Elongation factor Ts is the bacterial protein that helps elongation factor Tu exchange GDP for GTP. The site considered here spans helices bearing Asn91, His94, Leu98, Ser102 and Ala130, a strand bearing Tyr64 and His66, and a loop from Tyr116 to Leu122.

Target sequence: MSISVDDIKKLREETGAGIADCREALEEAKGDLEKAKQVLKKKGLDKAGSKSDREVRAGIVDVYSHGGRVGVMVELLCETDFVARTDDFKNLAHELSLQIASMRPDSVSDLLEQEYVRDPSLKIDDLIKAAVLKLGENIQVGRFERIELGK

The binder is a 93-residue miniprotein that meets the site mainly through its first and third helices.

Starting design: DDDDDDDFDRFWRYFRFRRSGTKRERIEAVLRFIVQAAITFQKTMAQKVEKALAENGSISREEFQRIYDKQMLAFEILVYDMLQNLPAILAEQ

This is the structural model for those sequences.
């Protein structure tokens, strides 16, 4: 079965996925463009299923102190104050503070790749994605700081 | 629903025991959480020590202490956070 360059180009234009991913998806879908789109969506390789490009201009700063020995501030950003005020959003910010306090990430990118301390089968990035899906807005971790007494 | 293995829903289920159920059910959930945190601590300690032994043939006192301190602090943070929220968990809605 032959995959045409025109089909790859069309799939790329419609999904935003890389050329190699588009070719592989078309091969898996046996040249069916609509099936190839679903392949890319299931693998998370297209842009259409992501809200990550939306501007974030609301959020909260969560503050956590563990017995005066470890302090954390984390900035969690979203699109509107409405979402920022929800319990789900506030709970996510608190869980990120606990993660940072316990697992000492070096950066936001390190934090996102960490296993979630309460359930190591999940990454922190998975929690962010789950919140985006549930709350319907782009959500990003901004800055964070962690200070440990005497260290 | 209870046998659903959707990874994205697992995070939100964690918060459910803080919001509903009888006082007894909420206390039982807290106790289960603490036991699970202790089990996770033990399993994580074992996994990290086994990995170090497999990679290096041995583990130094300093590396073992570093692993232990991190896991104990993580355990302490989880349990302490639960205990700080205990009055709200036990309150009637």
């Amino acid at each position: 079965m032959s995959i045409s360059v025109d089909d790859i180009k069309k799939l790329r234009e419609e999904t935003g996925a890389g050329i190699a991913d588009c070719r592989e998806a078309l091969e898996e879908a046996k040249g069916d463009l609509e099936k190839a789109k679903q392949v890319l969506k299931k693998k998370g390789l297209d842009k259409a299923g992501s809200k990550s490009d939306r501007e974030v201009r609301a959020g909260i700063v969560d503050v956590y102190s563990h017995g005066g020995r470890v302090g954390v501030m984390v900035e969690l950003l979203c699109e509107t104050d409405f979402v920022a005020r929800t319990d789900d959003f506030k709970n996510l910010a608190h869980e990120l503070s606990l993660q940072i306090a316990s697992m000492r990430p070096d950066s936001v990118s390190d934090l996102l790749e960490q296993e979630y301390v309460r359930d190591p089968s999940l990454k922190i990035d998975d929690l962010i994605k789950a919140a985006v899906l549930k709350l319907g807005e782009n959500i990003q971790v901004g800055r964070f700081e962690r200070i440990e007494l005497g260290k | 629903d209870d046998d659903d293995d959707d990874d994205f829903d697992r995070f939100w289920r964690y918060f459910r025991f803080r919001r509903s159920g009888t006082k007894r059910e909420r206390i039982e959930a807290v106790l289960r959480f603490i036991v699970q945190a202790a089990i996770t601590f033990q399993k994580t300690m074992a996994q990290k020590v086994e990995k170090a032994l497999a990679e290096n043939g041995s583990i130094s006192r300093e590396e073992f202490q570093r692993i232990y301190d991190k896991q104990m602090l993580a355990f302490e943070i989880l349990v302490y956070d639960m205990l700080q929220n205990l009055p709200a968990i036990l309150a009637e809605q």

The structures are computed, and every effect comes from comparing modelled interfaces rather than from measurement.

The first trial pairs Leu78Gly with Asp81Lys in the third helix and is predicted to be strongly deleterious. No reliable bound arrangement emerges. Leu78 had rested on the target's Val117 and Arg118, while Asp81 hydrogen-bonded to its His94 and formed a salt bridge with Arg118. Lost packing and reversed charge could both contribute.

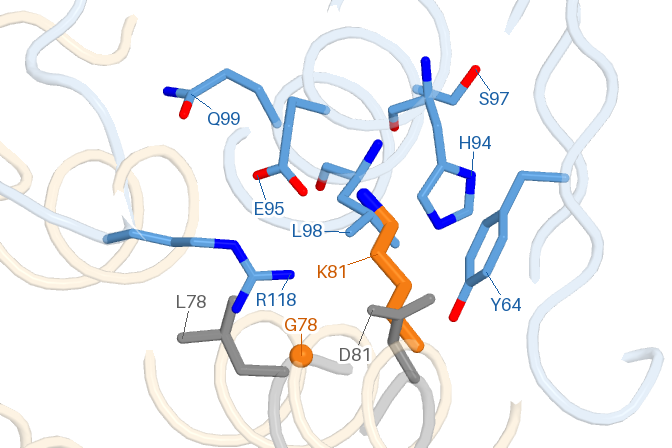
Asp81Lys and Leu78Gly overlaid on the earlier pose near the target's His94, Leu98 and Arg118, with old side chains gray, new ones orange and target residues blue. These views use one predicted model apiece and draw its polar contacts as dashes; the text counts only contacts that most of the models share.

Tyr14Asp, Phe15Ser and Ile77Gln come next, with a strongly deleterious prediction and no dependable pose. Three large contact residues turn polar at once: Tyr14 had lain against the target's Arg118, Phe15 against Asn91 and Glu95, and Ile77 among Tyr64, His66, Leu98, Ala101 and Ser102. Their effects cannot be separated.

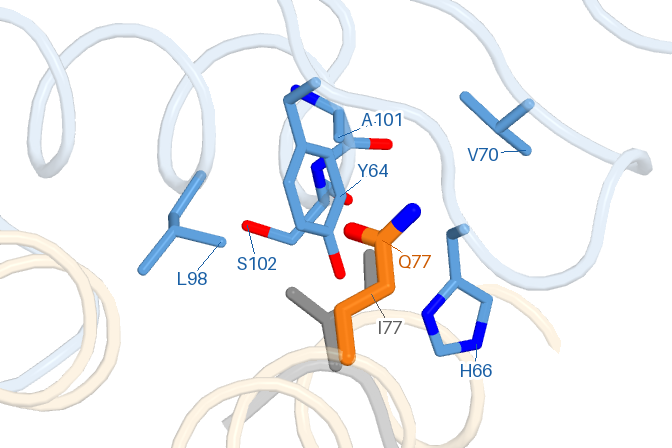
Ile77Gln overlaid on the earlier pose, with the target's Tyr64, His66 and Leu98.

Arg10Val with Ile77Pro is also predicted to be strongly deleterious, leaving the binder's placement uncertain. Valine cannot reproduce Arg10's salt bridge to the target's Asp119, and proline may distort the third helix.

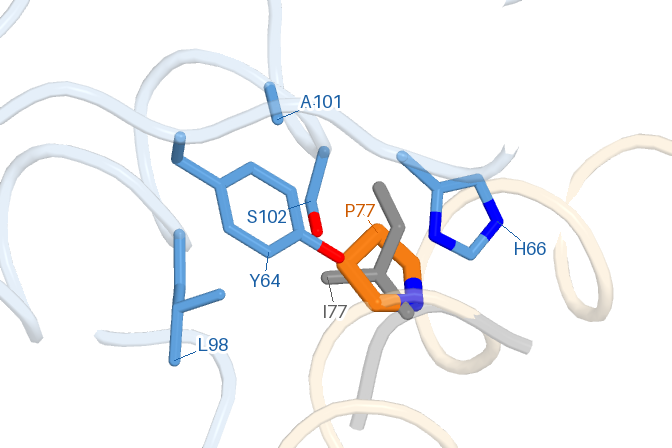
Ile77Pro with the target's Tyr64, His66, Leu98 and Ser102.

Together, Asp7Ile, Phe8Ile and Ala74Ser are predicted to be neutral. The isoleucines retain contacts with the target's Leu122 and Ala130, and Ile8 adds Leu133. Ser74 hydrogen-bonds to the target's Arg104 and Ser102 backbone, but the pose shifts and the binder's Leu78 leaves Arg118, perhaps cancelling the gains. The starting design remains the running best.

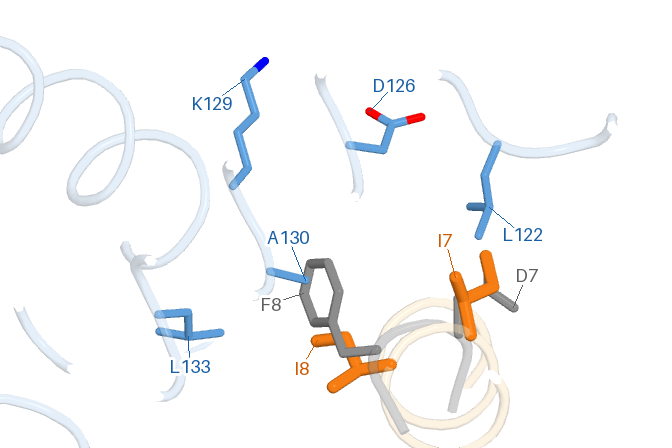
Phe8Ile and Asp7Ile beside the target's Leu122, Ala130 and Leu133.

Glu76Asp, tried alone, has a neutral predicted effect and is not kept. The shorter acid preserves the hydrogen bond to the target's His66 but gives up packing there and a salt bridge to Arg69, suggesting that those two contacts add little.

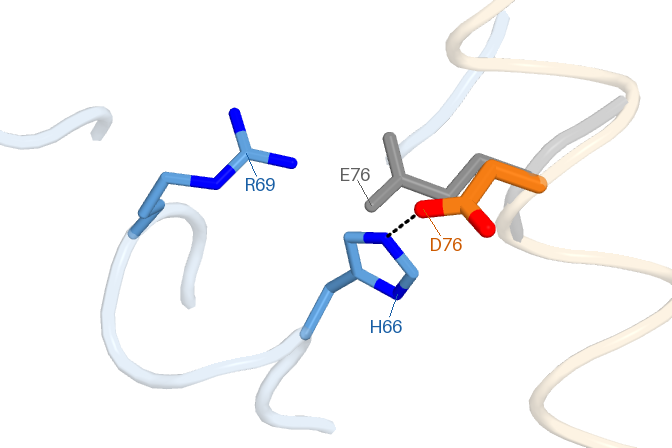
Glu76Asp with the target's His66 and Arg69.

The combination of Phe8Val, Trp12Glu and Asp81Leu is predicted to be strongly deleterious, and no trustworthy pose results. Phe8 had touched the target's Ala130, and Trp12 had covered Asp88, Ala131 and Lys134. Glutamate trades that broad ring for a charge that may repel Asp88, while leucine cannot make Asp81's polar contacts.

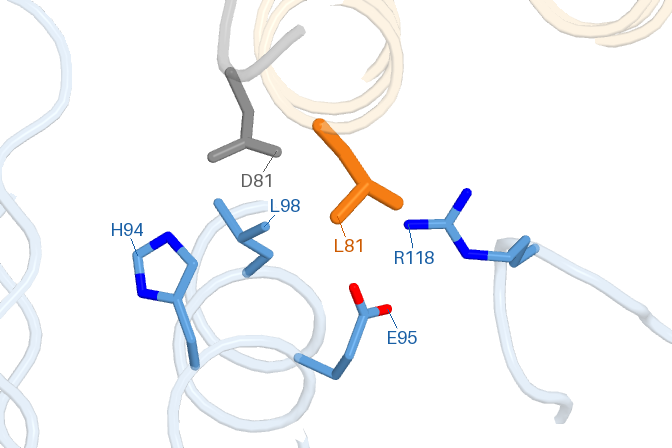
Asp81Leu with the target's His94, Glu95, Leu98 and Arg118.

For Phe8Ala, Tyr14Trp and Phe15Glu, the prediction is neutral, so none is retained. Ala8 only grazes the target's Ala130, Trp14 loses the contact with Arg118, and Glu15 hydrogen-bonds to Asn91. The original side chains appear replaceable, at least in this combination.

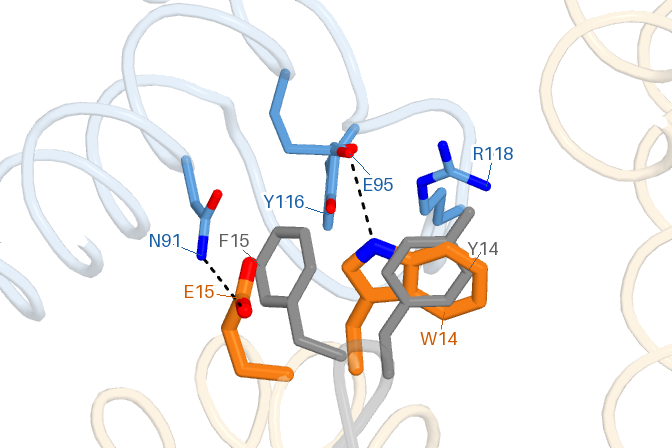
Tyr14Trp and Phe15Glu near the target's Asn91, Glu95 and Arg118.

Ala74Leu and Glu76Val are predicted to be strongly deleterious as a pair, with no convincing placement on the target. Ala74 had only brushed the target's Ser102 and Val117, and leucine may be too bulky for that gap. Valine at 76 also cannot hydrogen-bond to the target's His66.

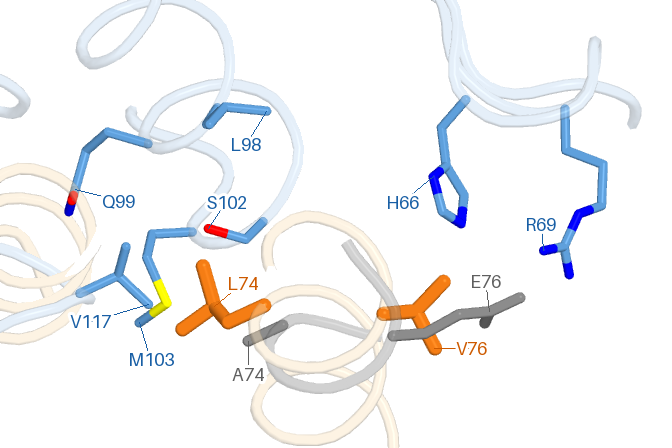
Glu76Val and Ala74Leu overlaid on the earlier pose, with the target's His66, Ser102 and Val117.

The single substitution Ile77Val is predicted to be strongly beneficial and becomes the running best. Valine, one carbon smaller, still sits against the target's Tyr64, His66 and Leu98 but no longer reaches Ala101 or Ser102. Meanwhile, the binder's Leu73 gains contact with Ser102, and its Tyr80 with Tyr64 and Gly67. A smaller hydrophobic side chain probably lets the whole helix settle more snugly.

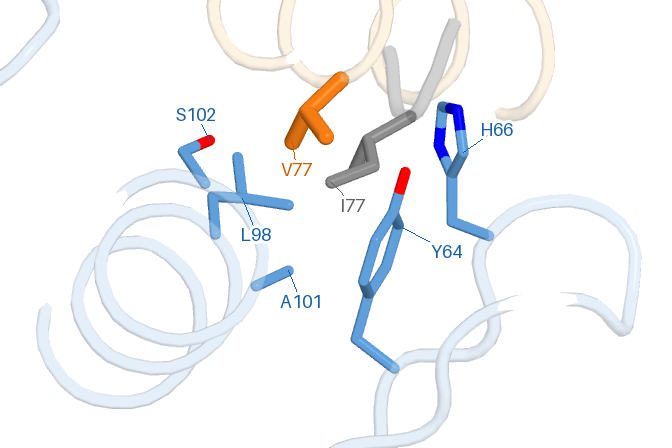
Ile77Val among the target's Tyr64, His66, Leu98, Ala101 and Ser102.

Adding Phe8Ile, Tyr14Phe and Leu73Phe is predicted to be beneficial, and all three are carried forward. Phe73 keeps the contact with the target's Ser102 and extends to His66. Ile8 stays on the target's Ala130 but drops Leu133, and Phe14 stays on Arg118 but drops Tyr116. The wider reach of Phe73 is a plausible cause, though it is never tested alone.

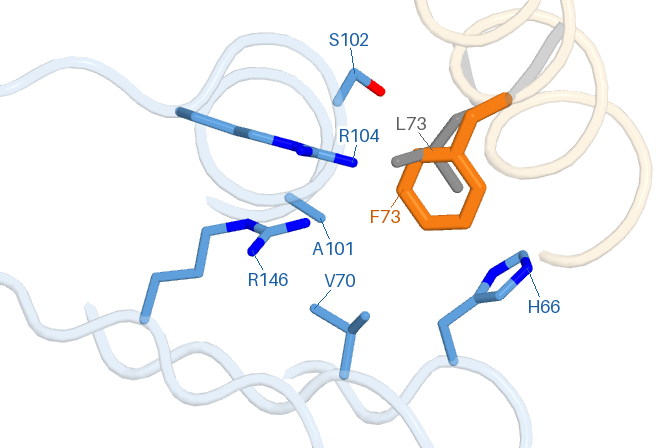
Leu73Phe beside the target's His66 and Ser102.

A strongly deleterious prediction follows for Asp1Gly, Leu78Glu and Asp81Gly, which yield no reliable pose. Asp1 had no persistent target contact, so the third helix is the likelier source. There, a charge replaces the leucine lying on the target's Val117 and Arg118, and glycine removes the side chain that engaged His94 and Leu98.

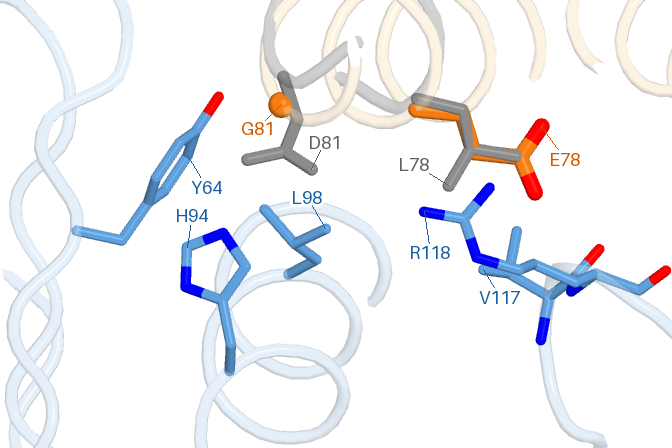
Leu78Glu and Asp81Gly with the target's His94, Leu98, Val117 and Arg118.

Glu76Asn plus Leu78Lys is likewise predicted to be strongly deleterious. Asn76 scarcely reaches the target's His66, where glutamate had packed. Lys78 still lies along the target's Val117 and Arg118 and even hydrogen-bonds to the Val117 backbone, but placing a positive charge beside arginine may cost more than that bond returns.

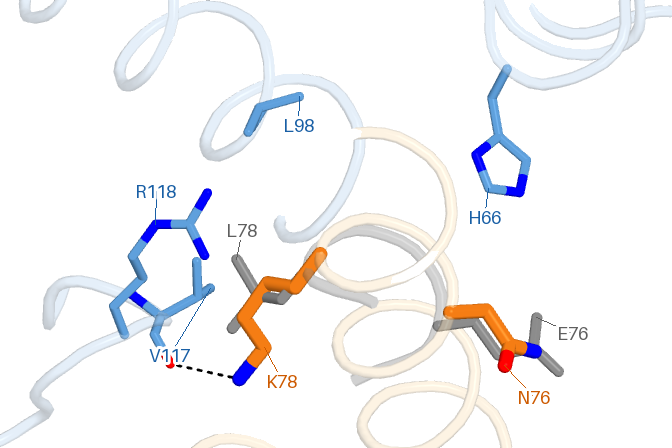
Leu78Lys and Glu76Asn with the target's His66, Val117 and Arg118.

Asp7Pro and Ala37Asp are jointly predicted to be beneficial, giving a new running best. Neither position had a consistent contact in the preceding running best. Now Pro7, near the start of the first helix where proline is more easily tolerated, rests on the target's Leu122, and Asp37 in the second helix forms a salt bridge with Arg118. Either or both could explain the gain.

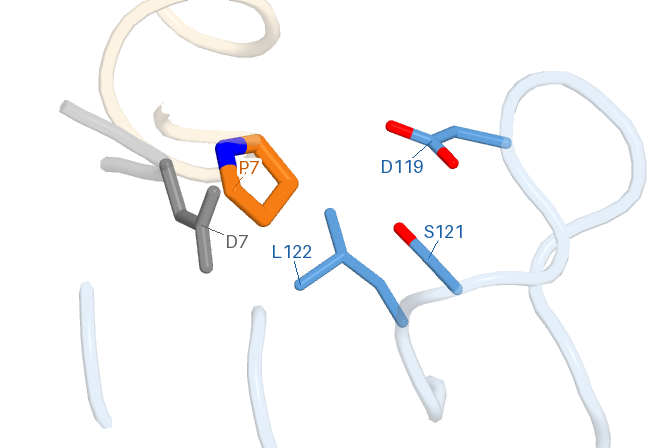
Asp7Pro near the target's Asp119, Ser121 and Leu122.

With Phe14Asp, Arg19His and Ile39Glu, the predicted effect is deleterious. Position 14 loses its packing on the target's Arg118, and His19 cannot maintain the salt bridge that Arg19 made to the target's Asp87. Position 39 is out of steady contact either way. The binder's Phe33 and Thr40 pick up contacts with Arg118, but its Arg18 also comes close to that like charge.

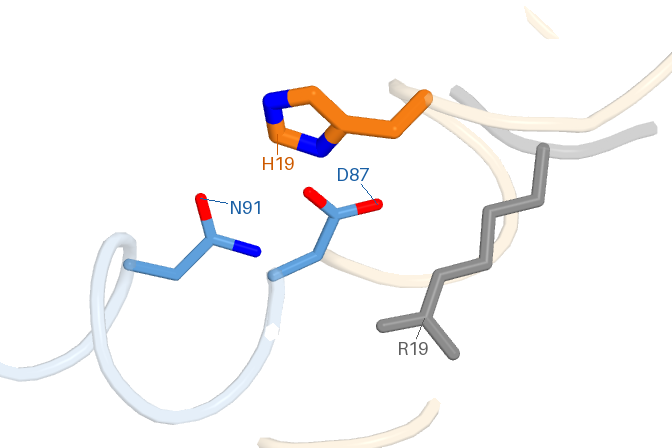
Arg19His near the target's Asp87 and Asn91, with the old binder overlaid on the new pose.

Phe14Leu and Leu78Ser are predicted to be deleterious together. Leu14 still packs against the target's Arg118, whereas Ser78 exchanges packing on Leu98, Val117 and Arg118 for a hydrogen bond to that arginine. The lost hydrophobic cover is the likelier problem, consistent with the other variants at position 78.

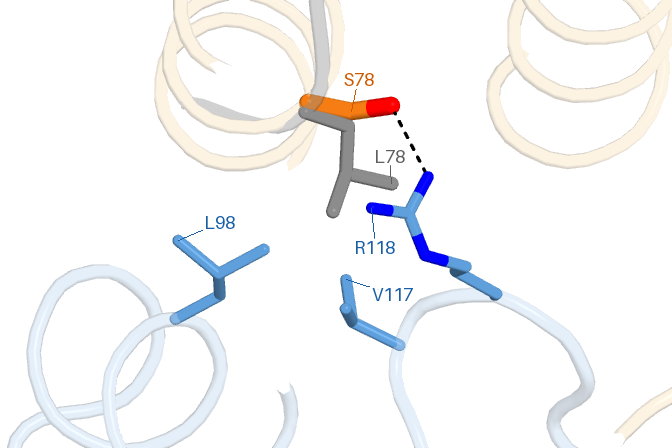
Leu78Ser with the target's Leu98, Val117 and Arg118.

The best design overall carries Asp7Pro, Phe8Ile, Tyr14Phe, Ala37Asp, Leu73Phe and Ile77Val. Its modelled interface is confident and much improved over the start.

Final design: DDDDDDPIDRFWRFFRFRRSGTKRERIEAVLRFIVQDAITFQKTMAQKVEKALAENGSISREEFQRIYDKQMFAFEVLVYDMLQNLPAILAEQ

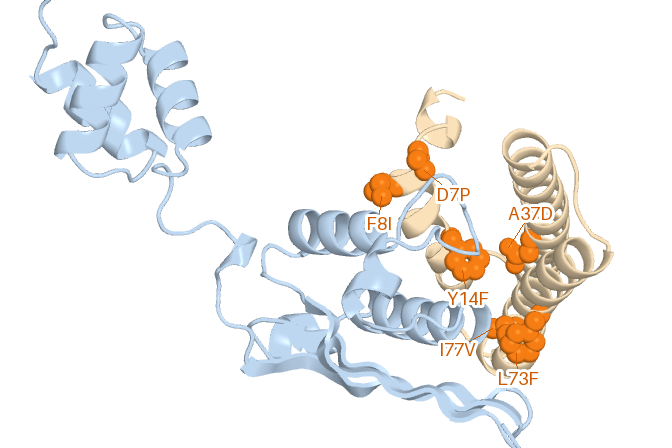
The final complex, with the target pale blue, the binder pale orange and side chains that differ from the start as orange spheres.

Against this target, the predictions favor a closely fitted third helix. The clearest preference is valine at binder position 77, facing the target's Tyr64, His66 and Leu98. The models also favor leucine at 78 against Val117 and Arg118, and aspartate at 81 to hydrogen-bond with His94. Aromatics at 73 and 80, a small residue at 74 and an acid at 76 complete that face.

Elsewhere, the favored design places Pro7 and Ile8 on the target's Leu122, Phe11 on its Tyr116 and Leu127, and Trp12 on its Ala131 and Lys134. Phe14 and Asp37 offer the target's Arg118 a ring and an opposite charge, while Arg10 and Arg19 pair with its Asp119 and Asp87. Positions 8 and 15 seem comparatively forgiving.

The predictions discourage glycine or polar residues at 78, glutamine or proline at 77, bulk at 74, aspartate at 14, and removing the acids at 76 or 81. These warnings all come from combined substitutions, so each is less certain than the preference for Val77.